The target is a PTS EIIA type-4 domain-containing protein from Lactobacillaceae.

Target sequence: MIGIIITGHGHFATGIQSTIKLLSGDQDKLIAIDFEEGMTADQLQERFKTAVSDLGEITGLAFFTDIPGGTPFNQAVMYKTAHDAVTVLSGTNVSMIMEVLFQRELNVDQFEQAAITAGQSGVVAFKQTERQTPDDDEDGI

Starting nanobody, numbered sequentially along the chain: DVQLQASGGGSVQAGGSLRLSCVASQNVSDFITSGWYRQVPGSQRERVALIWRTRTQYAGSVEGRFTISRDNAKNSIYLQMNNLKPEDSAVYYCRALYDRVYWGQGTQVTVSS

Predicted structure:
Amino acid sequence: MIGIIITGHGHFATGIQSTIKLLSGDQDKLIAIDFEEGMTADQLQERFKTAVSDLGEITGLAFFTDIPGGTPFNQAVMYKTAHDAVTVLSGTNVSMIMEVLFQRELNVDQFEQAAITAGQSGVVAFKQTERQTPDDDEDGI
Amino acid sequence: DVQLQASGGGSVQAGGSLRLSCVASQNVSDFITSGWYRQVPGSQRERVALIWRTRTQYAGSVEGRFTISRDNAKNSIYLQMNNLKPEDSAVYYCRALYDRVYWGQGTQVTVSS
Repeated sequence: MIGIIITGHGHFATGIQSTIKLLSGDQDKLIAIDFEEGMTADQLQERFKTAVSDLGEITGLAFFTDIPGGTPFNQAVMYKTAHDAVTVLSGTNVSMIMEVLFQRELNVDQFEQAAITAGQSGVVAFKQTERQTPDDDEDGI
Repeated sequence: DVQLQASGGGSVQAGGSLRLSCVASQNVSDFITSGWYRQVPGSQRERVALIWRTRTQYAGSVEGRFTISRDNAKNSIYLQMNNLKPEDSAVYYCRALYDRVYWGQGTQVTVSS
């Protein structure tokens, strides 16, 4: 199955993981790594290497990051350039991860596309459906 | 508080079928997630099946054999279990997330070879 690393600034990763655990219970091969204040990029990269080892047998790896171009994203991209079957996603929301938790047997490219589609679908604003009522200009027959 | 009442367990020969039912005290359409979990003695509960929105997830060991569903009219969550195997023997629990997580009482499934 696809292994998952969630990573982002502050407690983004553990915050998302706590929501996923509440929604679905325990998740196999899913690790959260927070990029907290005071951590260096090198320290984060070492945590990625440890996490990949802890994931065990995986058919691919997906990084879910918070902000494009942030340190977690950039370190994940550096990891991707050195390894096969890796995707790096950003702008992570709960819908993105929840949907692909059901699709971990896909290959990395299919998994990436499914995650993007799910994430975009999860970004909505409440819209009240307007009733189209014609002006009541009808006079008797 | 939500109350969940699980039933439908029993003994069956390998290759047989059972249907588990979980009747809820709340409208099941209001649950954020609905699922079935199972536990053998000495192990942690494992997720067997989960519903989130229109999606269903299954443990790899039961995929293609088990089907989870909801019936809003009967306030029930079901697990249809086909082609049962001895390794499916466990206590099965329904789980629902509403304002917090609720668990049903277990129902025993025993599959003999």

Every structure and every statement about binding here comes from computation, not from experiment.

The first mutant, S34T/D99T, alters CDR1 and CDR3 residues that have no steady contact with the target. Predicted binding is essentially unchanged. Neither threonine engages the target, and the starting nanobody remains the baseline, the best design so far, on which the next mutant is built.

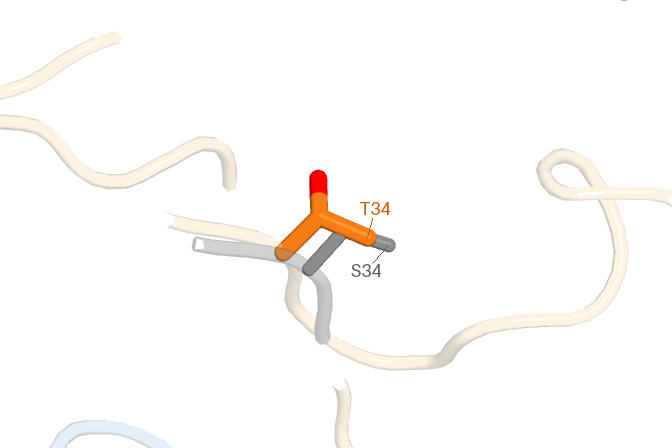
S34T, with no target residue near enough to draw; close-ups show old side chains in gray, new ones in orange and target residues in blue. Each close-up shows one of several predicted models, with close polar atoms joined by dashes; the discussion ignores those that don't recur across predictions.

In T33I/W52P, the CDR1 threonine being replaced lies against target L23 and hydrogen-bonds to its backbone, while the CDR2 tryptophan covers target S95 and M98. The result is a large predicted loss, and the baseline stands. The mutant cannot be placed on the target with confidence. Isoleucine has no hydroxyl, and proline removes a broad ring while constraining the backbone, so either could be responsible.

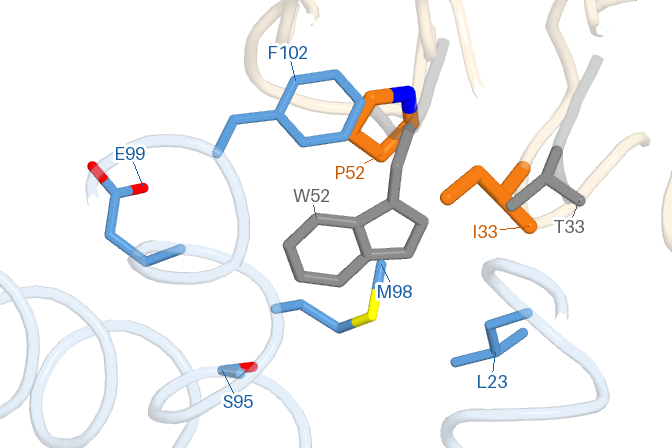
T33I/W52P beside target L23, S95, M98, E99 and F102.

L97S/Y98L changes CDR3, where L97 rests on target L22 and L23 and Y98 has no lasting partner. A predicted gain makes this mutant the baseline. S97 still touches L23 and L98 grazes L22, while binder I32 now reaches L23 and binder V101 reaches L22. The smaller side chains may let their neighbours settle around the two target leucines.

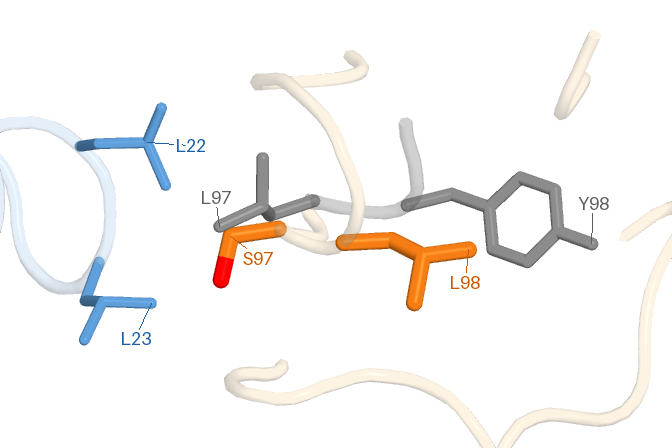
L97S/Y98L with target L22 and L23.

I32L/Q57F follows. In CDR1, I32 contacts target L23; in CDR2, Q57 leans on target F102 and hydrogen-bonds to the backbone of target L101. The predicted gain is large, and both substitutions are carried forward.

L32 keeps the contact with L23, and F57 lies against target E99 and F102. Binder W52 shifts off F102 and onto target L23 and V94, while binder R47 trades its hydrogen bonds to the backbone of target S24 and D26 for contact with F102. Better burial of nonpolar surface plausibly outweighs the lost hydrogen bonds, though the two substitutions cannot be credited separately.

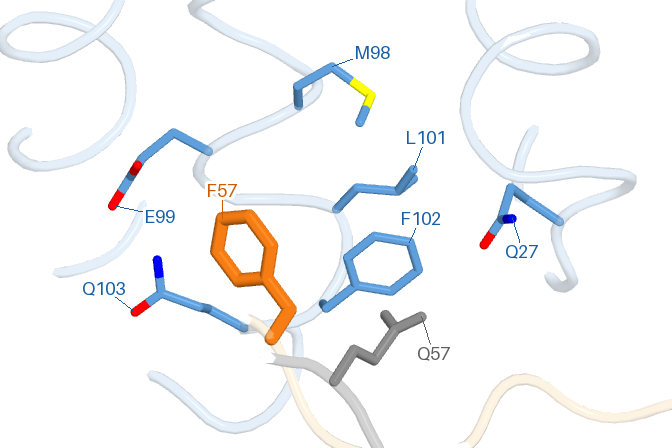
Q57F among target Q27, M98, E99, L101, F102 and Q103.

L50I/R53Y/R95V spans CDR2 and CDR3. L50 sits against target S24 and F102, and R53 hydrogen-bonds to target S95. Binder R95 touches S24 and hydrogen-bonds to the backbone of target K21, L22 and L23. This mutant suffers a large predicted loss and is set aside.

No reliable binding mode emerges. Arginine is well suited to the free carbonyls at the end of a helix, which is probably what this stretch of the target offers, and valine can donate nothing to them. The other substitutions may also contribute.

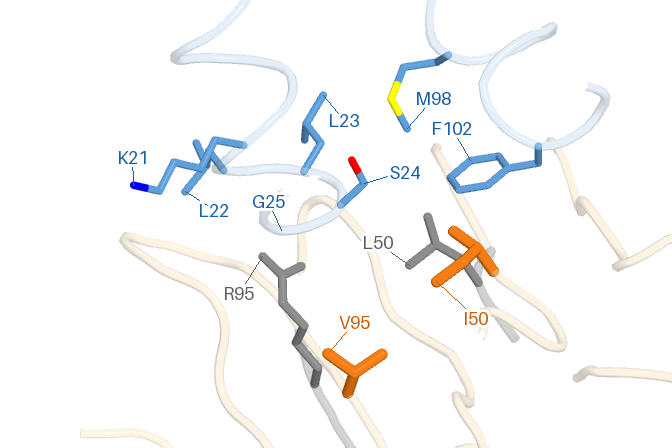
L50I and R95V near target K21, L22, L23, S24, G25, M98 and F102.

T33A/L50F replaces the threonine bonded to the backbone of target L23 and the leucine against target S24 and F102. A large predicted loss leaves the baseline in place. A33 touches L23 without the hydrogen bond, F50 spreads onto target L23 and M98 as well, and binder S97 bonds to the backbone of L22 and L23. The extra contacts evidently do not compensate, perhaps because the threonine hydroxyl matters or the ring crowds the site.

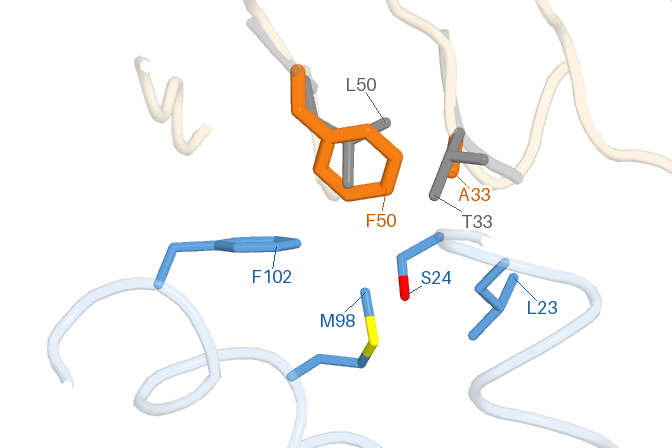
T33A/L50F with target L23, S24, M98 and F102.

S34V/T54D/T56I involves CDR1 and CDR2 residues that have no persistent target contact. The mutant shows a predicted gain and becomes the baseline. The new residues also stay clear of the target, so contacts do not explain the result. An effect on the shape or stability of the loops is possible.

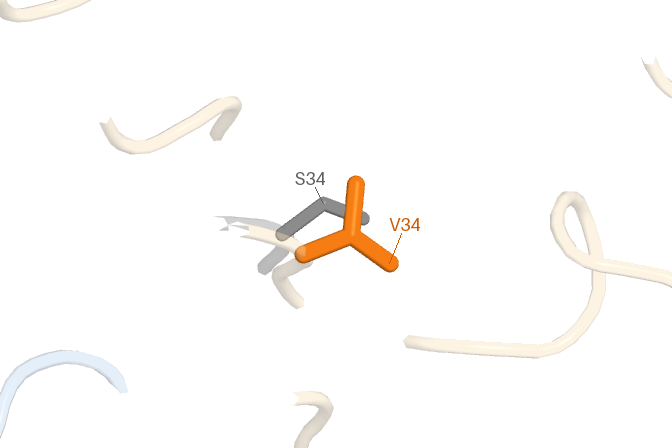
S34V, with no target residue close enough to be drawn.

W52I/F57Y alters both W52, which now lies across target L23, V94 and M98, and F57, which meets target E99 and F102. The predicted loss is large, so neither substitution is kept. The modelled complex is too uncertain to assign contacts. Isoleucine probably cannot span the patch that tryptophan covers, and the tyrosine hydroxyl may be hard to accommodate.

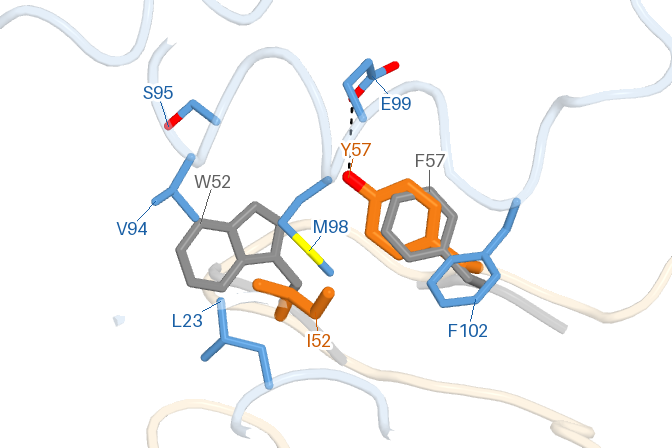
W52I/F57Y beside target L23, V94, S95, M98, E99 and F102.

In R55Y/F57Y/R95N, R55 of CDR2 starts in a salt bridge with target E99, F57 against E99 and F102, and R95 bonded to the target backbone from K21 to L23. Again there is a large predicted loss, and the baseline holds. The mutant finds no dependable position on the target. Tyrosine cannot form the salt bridge, and asparagine is likely too short to replace R95.

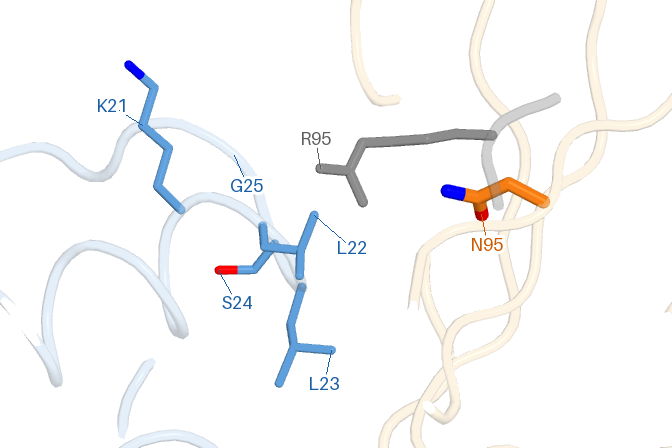
R95N near target K21, L22, L23, S24 and G25.

L50F/F57D changes two residues that contact target F102, with L50 also touching S24 and F57 also touching E99. It is discarded after a large predicted loss. F50 again extends to target L23 and M98, while D57 retains only F102. Binder W52 leaves target V94, and R47 regains its bond to the S24 backbone. Aspartate puts a negative charge near E99 and offers little nonpolar surface, although F50, common to both this mutant and T33A/L50F, may share the blame.

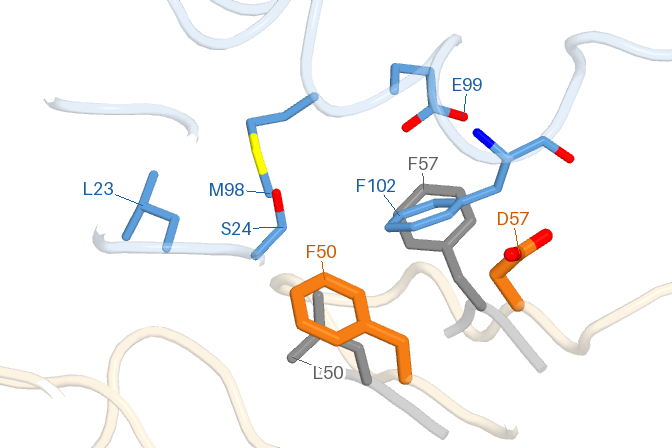
L50F/F57D with target L23, S24, M98, E99 and F102.

V34S/F57Q restores two starting residues, replacing a valine that makes no steady contact and the ring against target E99 and F102. The reversion brings a large predicted loss and is not retained.

S34 stays away from the target. Q57 touches F102 and hydrogen-bonds to the backbone of target M98 and E99, and binder R47 bonds to target Q27 and the S24 backbone, but W52 loses target V94. Added hydrogen bonds seem a poor exchange for aromatic packing, though an indirect effect of position 34 cannot be excluded.

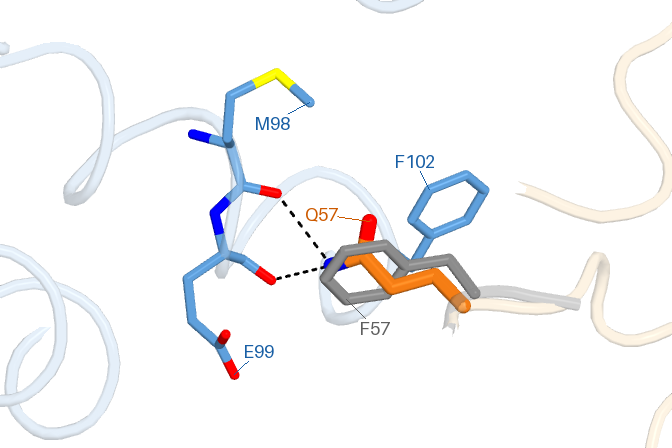
F57Q beside target M98, E99 and F102.

F57M/R95Y/R100Y replaces the same ring, the arginine bonded to the target backbone from K21 to L23, and R100 of CDR3, which only brushes target L22. The baseline is kept, as the predicted loss is large.

M57 touches only F102, Y95 bonds only to the L22 backbone, and Y100 has no stable contact. Binder W52 slips from target L23 and V94 toward S95, and R47 bonds to the backbone of target D26. A tyrosine hydroxyl probably cannot match the spread of donors on arginine.

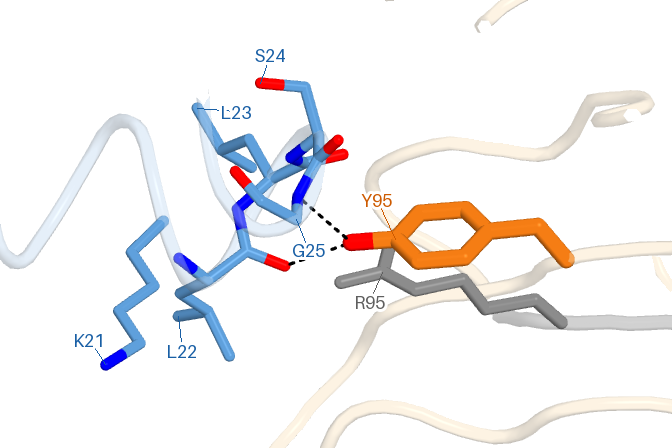
R95Y near target K21, L22, L23, S24 and G25.

L50Y/S97N substitutes the leucine against target S24 and F102 and the serine that now touches target L22. A large predicted loss rules it out. No trustworthy complex is obtained. Both side chains grow, so crowding is plausible, and the earlier isoleucine and phenylalanine mutants also hint that position 50 is particular about shape.

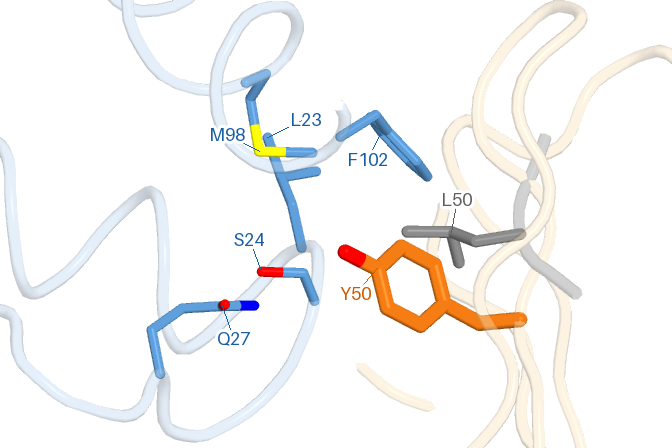
L50Y among target L23, S24, Q27, M98 and F102.

Before the substitutions R55Y/F57M/L98V, R55 pairs with target E99, F57 contacts E99 and F102, and L98 lightly touches target L22. This mutant also gives a large predicted loss, leaving the baseline as it is.

Y55 lies against E99 and hydrogen-bonds to it, M57 meets target L101 and F102, and V98 still grazes L22. Binder S97 exchanges packing on L22 for a bond to its backbone, and R47 bonds to the S24 backbone. A neutral hydrogen bond and a flexible methionine may be weak replacements for an ion pair and a rigid ring.

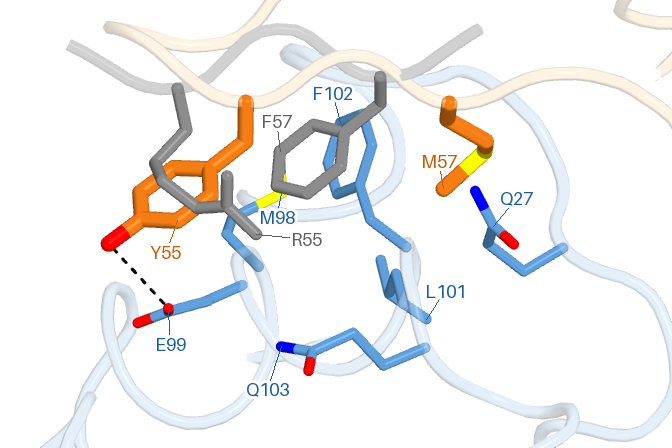
R55Y/F57M with target Q27, M98, E99, L101, F102 and Q103.

L32I/R55Y changes the leucine on target L23 and the arginine paired with target E99. The outcome is a large predicted loss, and the mutant is dropped.

I32 still meets L23, and Y55 touches E99 without bonding to it. Binder W52 loses L23 and V94, R95 no longer rests on S24, and R47 bonds to the S24 backbone. Every mutant carrying R55Y fares badly, which suggests that the salt bridge matters, although that substitution is never tested alone.

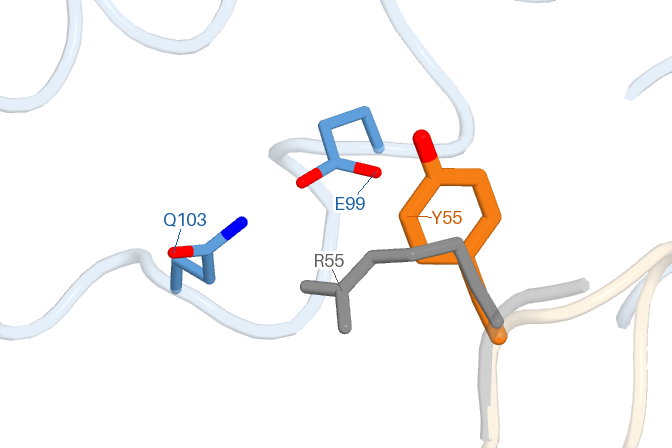
R55Y beside target E99 and Q103.

The best design overall is therefore the baseline reached with S34V/T54D/T56I. It carries I32L/S34V/T54D/T56I/Q57F/L97S/Y98L, has a confidently modelled interface, and shows a large predicted gain over the starting nanobody.

Final sequence: DVQLQASGGGSVQAGGSLRLSCVASQNVSDFLTVGWYRQVPGSQRERVALIWRDRIFYAGSVEGRFTISRDNAKNSIYLQMNNLKPEDSAVYYCRASLDRVYWGQGTQVTVSS

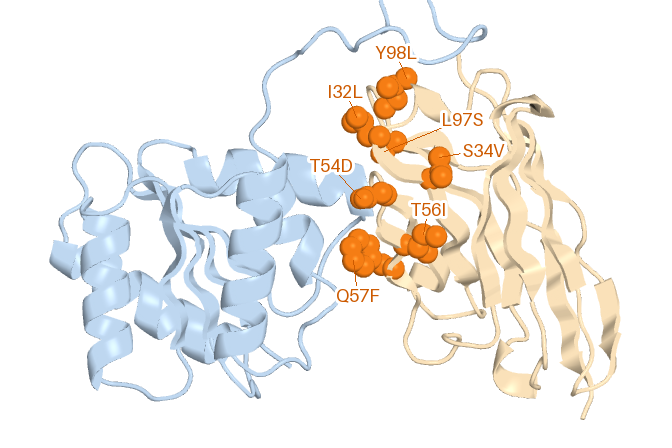
The whole final complex, with the target in pale blue, the binder in pale orange and side chains that differ from the start as orange spheres.

For this target, the predictions favor a binder that combines nonpolar packing with a few well-placed polar groups. Around the helix ending at target K21 to S24, they favor backbone hydrogen bonds from a long, positively charged R95 and the hydroxyls of T33 and framework Y37. Binder L32, a small S97 and V101 cover target L22 and L23. On the hydrophobic surface running from target L23 across V94 and M98 to F102, they favor a broad tryptophan at binder position 52, a leucine at 50 and a phenylalanine at 57, with framework R47 also resting on F102. Target E99 is best met by the positive charge of R55. Binder V34, D54 and I56 are worth keeping as a set, despite making no steady contact.

The predictions disfavor mutants that put aromatic rings or isoleucine at binder position 50, shrink W52, remove the hydroxyl at 33, place polar residues or methionine at 57, or replace the arginines at 55 and 95. Additional contacts or hydrogen bonds do not by themselves bring a predicted gain. Because every mutant combines substitutions, these preferences remain inferences from patterns across mutants.